Target, the cytotoxic translational repressor of a toxin-antitoxin stability system: MAKEKFKVIIVPSFQKEIERIKEKKQLEMIFKSIEKIEKMGKNAIKLLHVRDKYILGEIKFMNPPYRLYVIVNQEDEKFYVVRWEHKEKQQKVINQLTEKLEYAFESGIKNIMELFSH

Starting binder, a nanobody (both chains are numbered sequentially): EVQLVESGGGLVQPGGSLRLSCAASGFTFSSYYMYWVRQAPGKGLEWVSEIDPFDVLSKYPQSVRGRFTISRDNAKNTLYLQMNSLRPEDTAVYYCAKDEEPLSSGSGSVETLVRGQGTLVTVSS

Predicted starting complex, target first:
Amino acid sequence: MAKEKFKVIIVPSFQKEIERIKEKKQLEMIFKSIEKIEKMGKNAIKLLHVRDKYILGEIKFMNPPYRLYVIVNQEDEKFYVVRWEHKEKQQKVINQLTEKLEYAFESGIKNIMELFSH
Amino acid sequence: EVQLVESGGGLVQPGGSLRLSCAASGFTFSSYYMYWVRQAPGKGLEWVSEIDPFDVLSKYPQSVRGRFTISRDNAKNTLYLQMNSLRPEDTAVYYCAKDEEPLSSGSGSVETLVRGQGTLVTVSS
């Protein structure tokens, strides 16, 4: 039987972040979150900003208090995992991601992989 | 050119163990989700295991959970499947497989995965 599964993509900039994470527990939290998204889609994430073209969302953890930031492409419902960051930087990260996405989509740049390729 | 070469199959009694290997070349092995899939006689392809590029979380269907263990050695471009407590229903050709794109978990169909030629596992008294 075919597996009901949402497509989850690790963007290249986040691949580099993952390579620098030393703690196995943090890596397990990230990949368990990816599994949750694969199974539940939008129901796995807290929606922060909802737009016609994209959703910015997060998965929150309390111990350690980190956030996994996720972007959903509304056209094809693919999920892009883009950032793992401590809650103390939450507002800065949300602002940076929002500004990046708004500028890109207003400018006609709609490829999330390219937007996070460095 | 992408190559996936499976080995380690054979005949084993019920309750026995086998370890499959898959030598990979022609792509950046460490950037891909890797899979084992199998095809039993007269049946379609069945997903058996999945491992992410960073070797953090391995996944299994209920039919093999607790008996099979997927692993990878990114330095050697090699994927493994340790199969324990084998049962007659595990008899199949086992294929090493990769996702079409790097850093992306597989979509909903095992038929879209890029597969090797397979290795036969026969579990019989």

All structures and binding outcomes here are computed predictions, untested by experiment.

## Variant 1

Q: Would the Tyr33Asn/Phe54Ser variant bind the target better or worse than the starting baseline?

A: Far worse, by prediction. In the baseline, CDR2 residue Phe54 rests against target Gln15, Ile18 and Phe31, while Tyr33 in CDR1 grazes target Ile10, Phe31 and Ile34. Small polar side chains probably cover this largely hydrophobic patch poorly, but the variant yields no reliable complex to inspect.

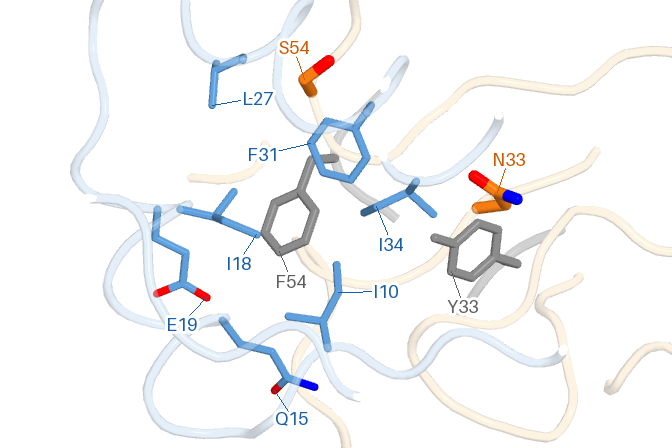
Tyr33Asn/Phe54Ser, with old side chains in gray, new ones in orange, and target residues including Ile18 and Phe31 in blue. These views use one predicted model apiece and draw its polar contacts as dashes; the text follows the consensus of the predictions, so the two can differ.

## Variant 2

Q: True or false: Lys59Arg/Ser105Ala makes the nanobody a weaker binder.

A: False; predicted binding barely shifts. Arg59 in CDR2 keeps the salt bridge to target Glu38 and adds one to Glu35. Ala105 in CDR3 loses serine's hydrogen bond to target Glu38 but retains the backbone bond to Val8. Gain and loss may cancel, and the baseline stays.

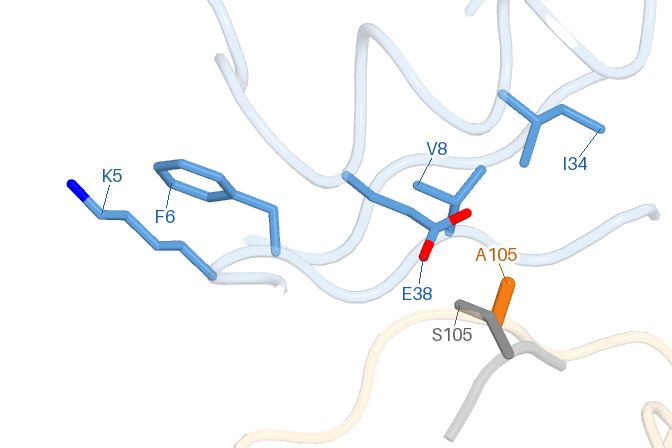
Ser105Ala beside target Val8 and Glu38.

## Variant 3

Q: Does Asp99Asn/Gly106Trp impair binding to the target?

A: No, it improves predicted binding and becomes the baseline. In CDR3, Asn99 gives up a salt bridge to target Lys7, while Trp106 lies against target Lys3, where glycine only brushed Lys7. Binder Trp47 and Glu50 also engage that Lys3, though it comes close to the binder's like-charged Lys59. These new contacts may outweigh the lost bridge, but neither substitution is tested alone.

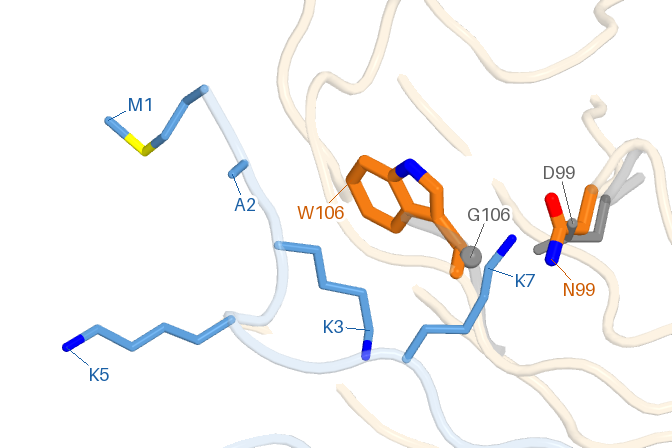
Asp99Asn/Gly106Trp near target Lys3, Lys5 and Lys7.

## Variant 4

Q: What is the expected binding outcome of Phe54Leu?

A: Probably diminished binding, so the baseline keeps Phe54. Leucine still meets target Ile18 and Phe31 but loses the contact with Gln15. It preserves the hydrophobic character, yet apparently covers less of this helical surface than the broad aromatic ring.

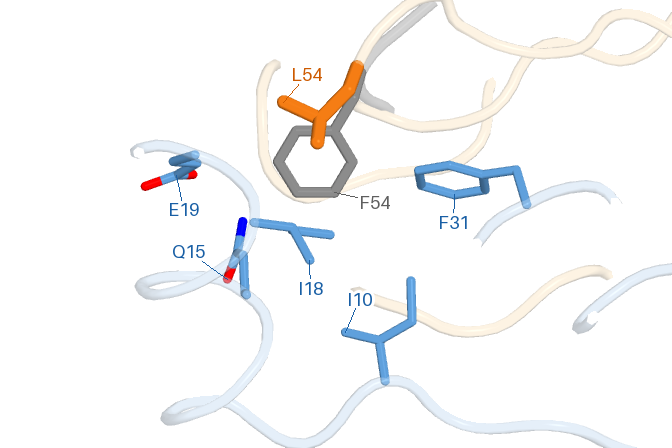
Phe54Leu among target Gln15, Ile18 and Phe31.

## Variant 5

Q: Would Glu50Trp/Phe54Ile/Leu103Tyr bind better or worse than the baseline?

A: Much worse in the model, and the binder shifts position. Trp50 in CDR2 loses glutamate's salt bridge to target Lys3 and finds no lasting partner. Ile54 leaves target Gln15 and Ile18 for Leu27, keeping Phe31. Tyr103 in CDR3 preserves leucine's contacts, which casts suspicion on the CDR2 changes without isolating either.

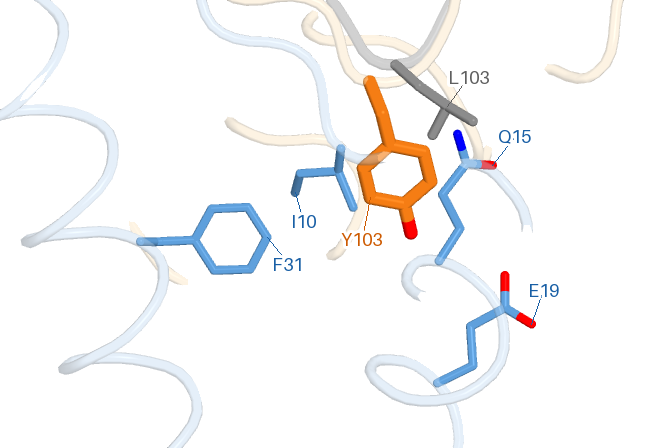
Leu103Tyr beside target Ile10 and Gln15.

## Variant 6

Q: True or false: Asp52Ile/Leu103Gln weakens binding.

A: True, it is predicted to become much weaker. Ile52 in CDR2 touches target Phe31 as aspartate did. Gln103 stays against target Ile10 and Gln15 but loses its backbone hydrogen bond to Ile10, and binder Trp47 and Glu50 release target Lys3. Loosened pairing with the target strand may cost more than new packing around target Phe31 returns.

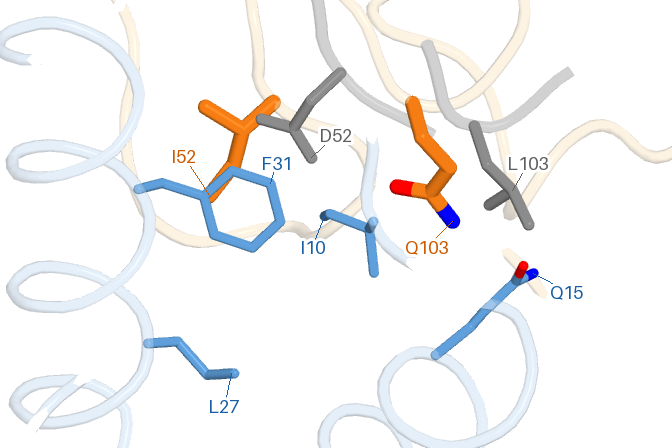
Asp52Ile/Leu103Gln with target Ile10, Gln15 and Phe31.

## Variant 7

Q: Does Leu103Ser/Ser104Val impair binding?

A: No; computed binding is about the same, and the baseline stands. Ser103 keeps the backbone bond to target Ile10 and replaces packing against Gln15 with a hydrogen bond. Val104 settles onto target Lys7, Val8 and Ile9, which serine only skimmed. These gains may offset lost contacts with target Lys3.

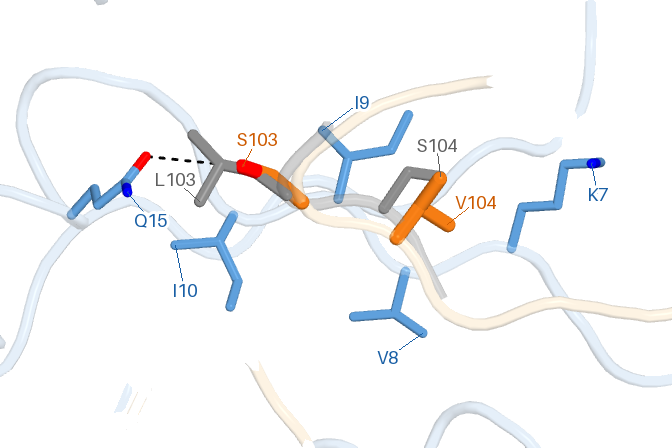
Leu103Ser/Ser104Val along target Lys7 to Ile10 and Gln15.

## Variant 8

Q: What is the expected binding outcome of Ser105Thr?

A: Probably improved binding, and the substitution is carried forward. Thr105 keeps the backbone pairing with target Val8, trades the hydrogen bond to Glu38 for a second one to the Val8 backbone, and packs against both residues. Its extra methyl group plausibly adds nonpolar contact while orienting the hydroxyl toward the strand.

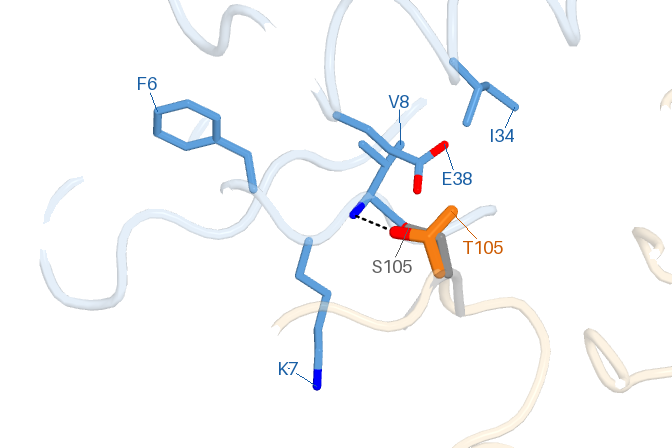
Ser105Thr with target Val8, Ile34 and Glu38.

## Variant 9

Q: Would Leu103Phe/Thr105Val/Ser109Tyr bind better or worse than the baseline?

A: The prediction is far worse. In the baseline, Leu103 and Thr105 pair with target Ile10 and Val8, while Ser109, also in CDR3, has no stable contact. Valine removes threonine's hydroxyl and the two rings add bulk, but the variant cannot be placed reliably on the target, so the cause is uncertain.

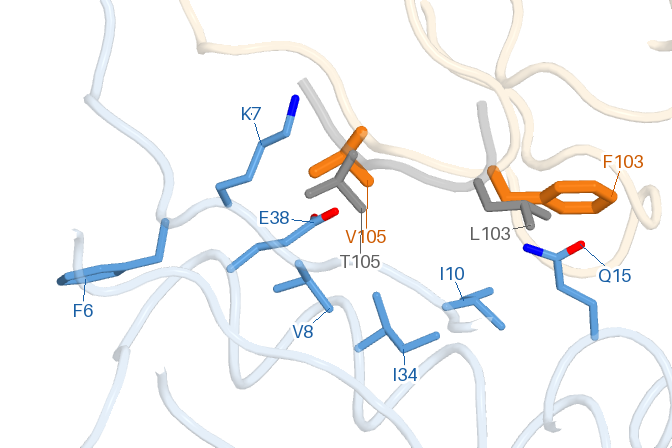
Leu103Phe/Thr105Val near target Val8, Ile10 and Gln15.

## Variant 10

Q: True or false: Pro53Leu makes the nanobody a weaker binder.

A: False; modelled binding hardly moves, so the baseline is retained. Pro53 in CDR2 has no consistent partner, whereas leucine reaches target Gln15. Neighboring binder Phe54 loses its own contact with that glutamine, suggesting that packing is mostly redistributed.

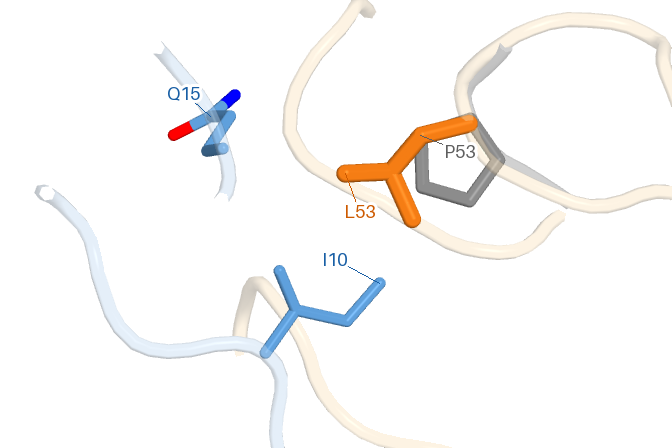
Pro53Leu beside target Ile10 and Gln15.

## Variant 11

Q: Does Phe54Leu/Pro102Ser impair binding?

A: Yes, predicted binding is impaired. Leu54 keeps target Ile18 and Phe31 but exchanges Gln15 for Glu19, and binder Leu57 loses target Glu35. CDR3 position 102 makes no lasting contact as either residue, so the missing ring is the likelier cause.

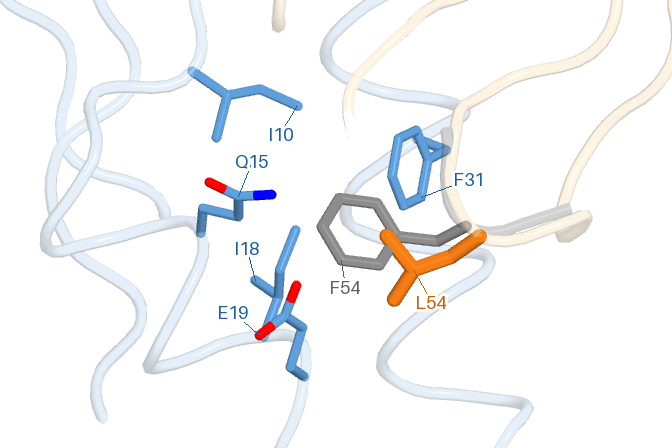
Phe54Leu with target Gln15, Ile18, Glu19 and Phe31.

## Variant 12

Q: What is the expected binding outcome of Trp106Phe?

A: Probably unchanged binding, and Trp106 stays. In the current baseline, tryptophan only grazes target Glu38, and phenylalanine makes similarly faint contact with target Lys5 and Glu38. The position appears peripheral here, which would explain why either ring serves.

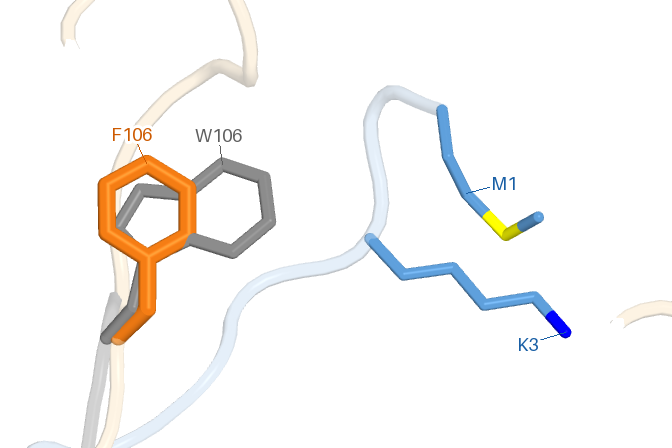
Trp106Phe with target Met1 and Lys3.

## Variant 13

Q: Would Phe54Leu alone bind better or worse than the baseline that now carries Thr105?

A: Worse again, by prediction. Leu54 meets target Ile18 and Glu19 but loses Gln15 and Phe31, while binder Leu57 parts from target Glu35. Leucine is thus unfavorable in this setting even without Pro102Ser, probably because it leaves the patch less well covered.

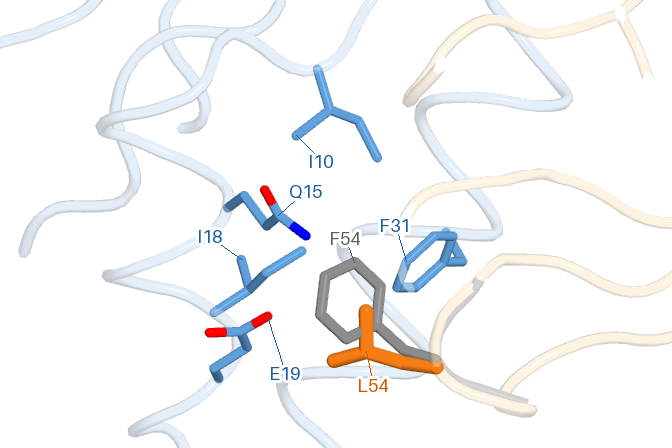
Phe54Leu amid target Gln15, Ile18, Glu19 and Phe31.

## Variant 14

Q: True or false: Val56Ile/Glu101Asp/Ser104Arg weakens binding.

A: True, computed binding falls sharply. Ile56 in CDR2 keeps valine's contacts with target Leu27, Glu28 and Phe31. In CDR3, the shorter Asp101 loses the salt bridge to target Lys7, Arg104 leans on target Ile9, and Thr105 stops packing against target Val8. A bulky positive residue near that lysine may unsettle the loop, though the effects cannot be separated.

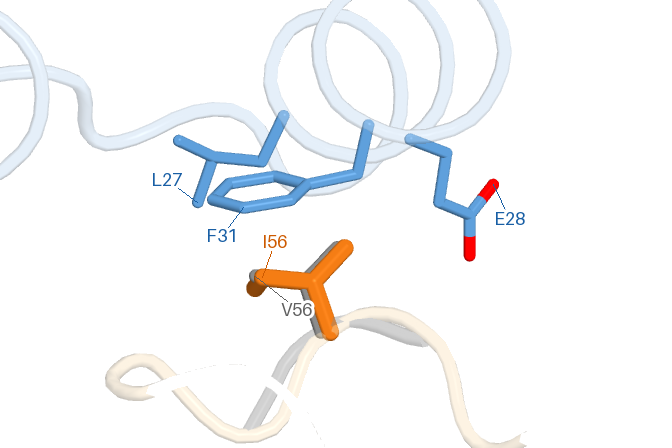
Val56Ile against target Leu27, Glu28 and Phe31.

## Variant 15

Q: Does Pro53Leu/Phe54Leu/Leu103Gly impair binding?

A: No, it improves predicted binding, and all three substitutions enter the baseline. Gly103 gives up packing against target Ile10 and Gln15 but keeps the backbone bond to Ile10. Leu53 takes over both packing partners, and Leu54 covers target Ile18, Glu19 and Phe31. Binder Ser30 gains a backbone hydrogen bond to target Gln15, while binder Glu101 moves its salt bridge from target Lys7 to Lys78.

Alone, Pro53Leu is neutral and Phe54Leu unfavorable. Glycine may make room for Leu53, which then covers what Leu54 misses, but Leu103Gly is not tested by itself.

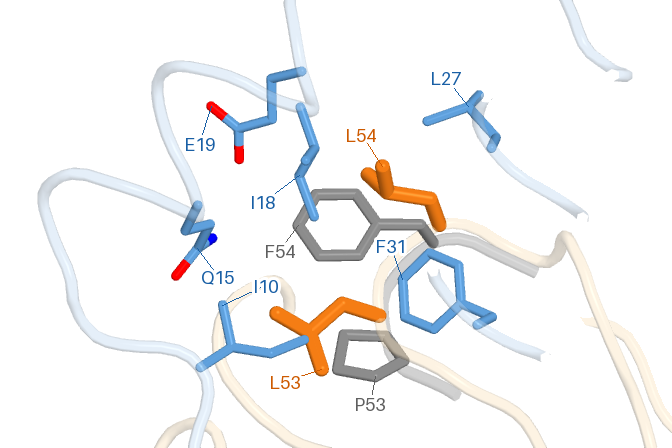
Pro53Leu/Phe54Leu with target Ile10, Gln15, Ile18 and Phe31.

## Variant 16

Q: What is the expected binding outcome of Glu101Val?

A: Probably unchanged binding, so the baseline keeps Glu101. Valine forfeits the salt bridge to target Lys78 and only brushes Met113, and binder Ser30 loses its bond to target Gln15. Neither interaction seems essential, perhaps because water competes for such polar groups.

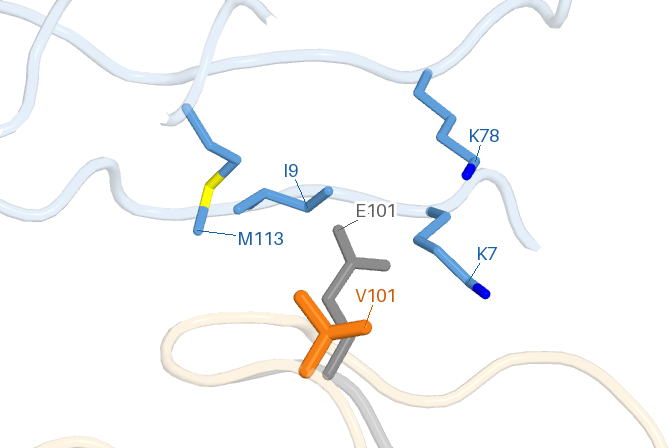
Glu101Val near target Lys7, Lys78 and Met113.

## Variant 17

Q: Would Thr105Ile bind better or worse than the baseline?

A: Worse, according to the model. Isoleucine retains the backbone pairing with target Val8 and the packing against Val8 and Glu38, but has no hydroxyl for the second hydrogen bond. That bond probably matters to threonine's advantage, since a branched nonpolar side chain does not reproduce it.

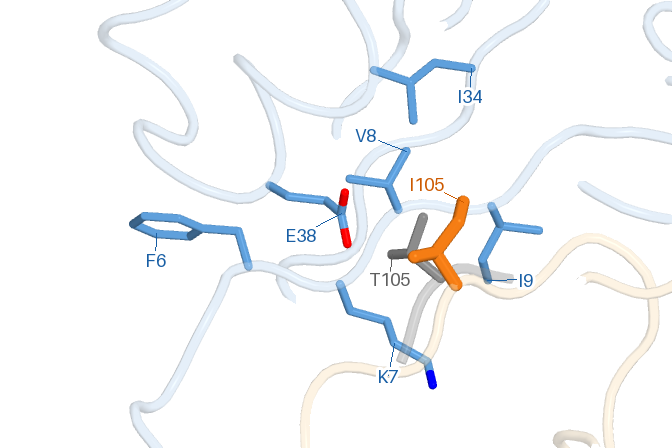
Thr105Ile beside target Val8, Ile34 and Glu38.

## Variant 18

Q: True or false: Lys59Gln/Gly103Leu/Gly108Tyr weakens binding.

A: True, it is expected to become weaker. Neutral Gln59 loses the salt bridges to target Glu35 and Glu38. Leu103 contacts target Ile10, Pro12 and Gln15, while binder Leu53 loses that glutamine, and Tyr108 in CDR3 only skims target Ala2 and Lys3. Lost charge pairing and competition between the leucines may both contribute.

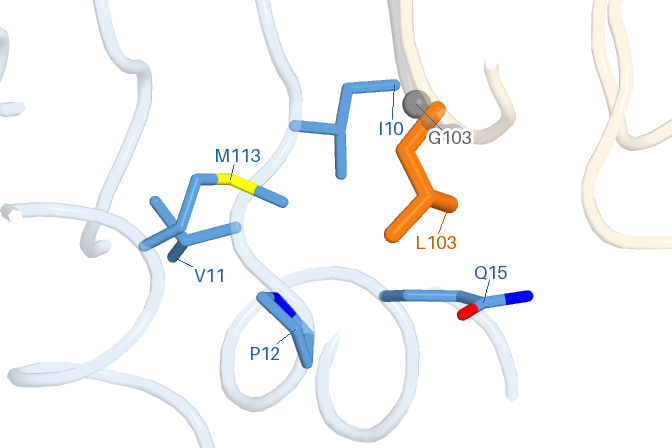
Gly103Leu with target Ile10, Pro12 and Gln15.

## The resulting design

The best design is variant 15, predicted to bind far better than the start. It carries Pro53Leu/Phe54Leu/Asp99Asn/Leu103Gly/Ser105Thr/Gly106Trp.

Its sequence: EVQLVESGGGLVQPGGSLRLSCAASGFTFSSYYMYWVRQAPGKGLEWVSEIDLLDVLSKYPQSVRGRFTISRDNAKNTLYLQMNSLRPEDTAVYYCAKNEEPGSTWSGSVETLVRGQGTLVTVSS

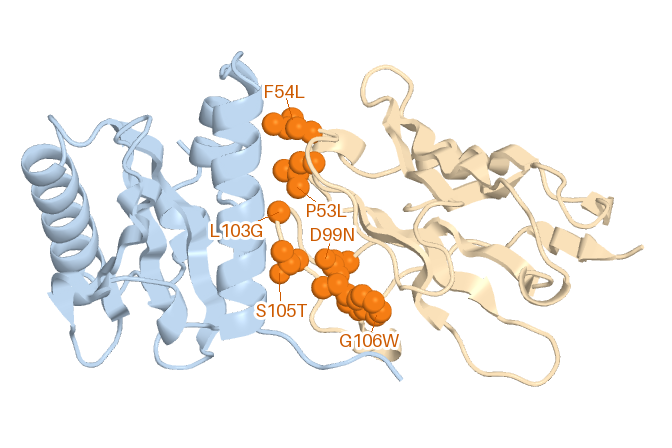
The final complex, with the target pale blue, the binder pale orange, and side chains that differ from the start as orange spheres.

## What this target wants

The predictions favor a CDR3 whose backbone pairs with target Val8 and Ile10 through binder positions 105 and 103. Threonine does best at 105, offering both a hydroxyl and compact packing. Position 103 can be as small as glycine when Leu53 takes over its packing.

They also favor hydrophobic CDR2 side chains at 53, 54, 56 and 57, spread over target Ile10 and the helical surface around Gln15, Ile18 and Phe31. Binder position 54 prefers phenylalanine alongside Pro53 and Leu103, while leucine works alongside Leu53 and Gly103. A positive residue at binder position 59 suits target Glu35 and Glu38. Position 106 accepts either ring tried, and 101 tolerates valine in the final design.

The predictions argue against removing the hydroxyl of Thr105 or shrinking position 54 without compensation nearby. With less certainty, since these changes come in combinations, they also discourage neutralizing position 59, placing arginine at 104, or disturbing the backbone bond to target Ile10.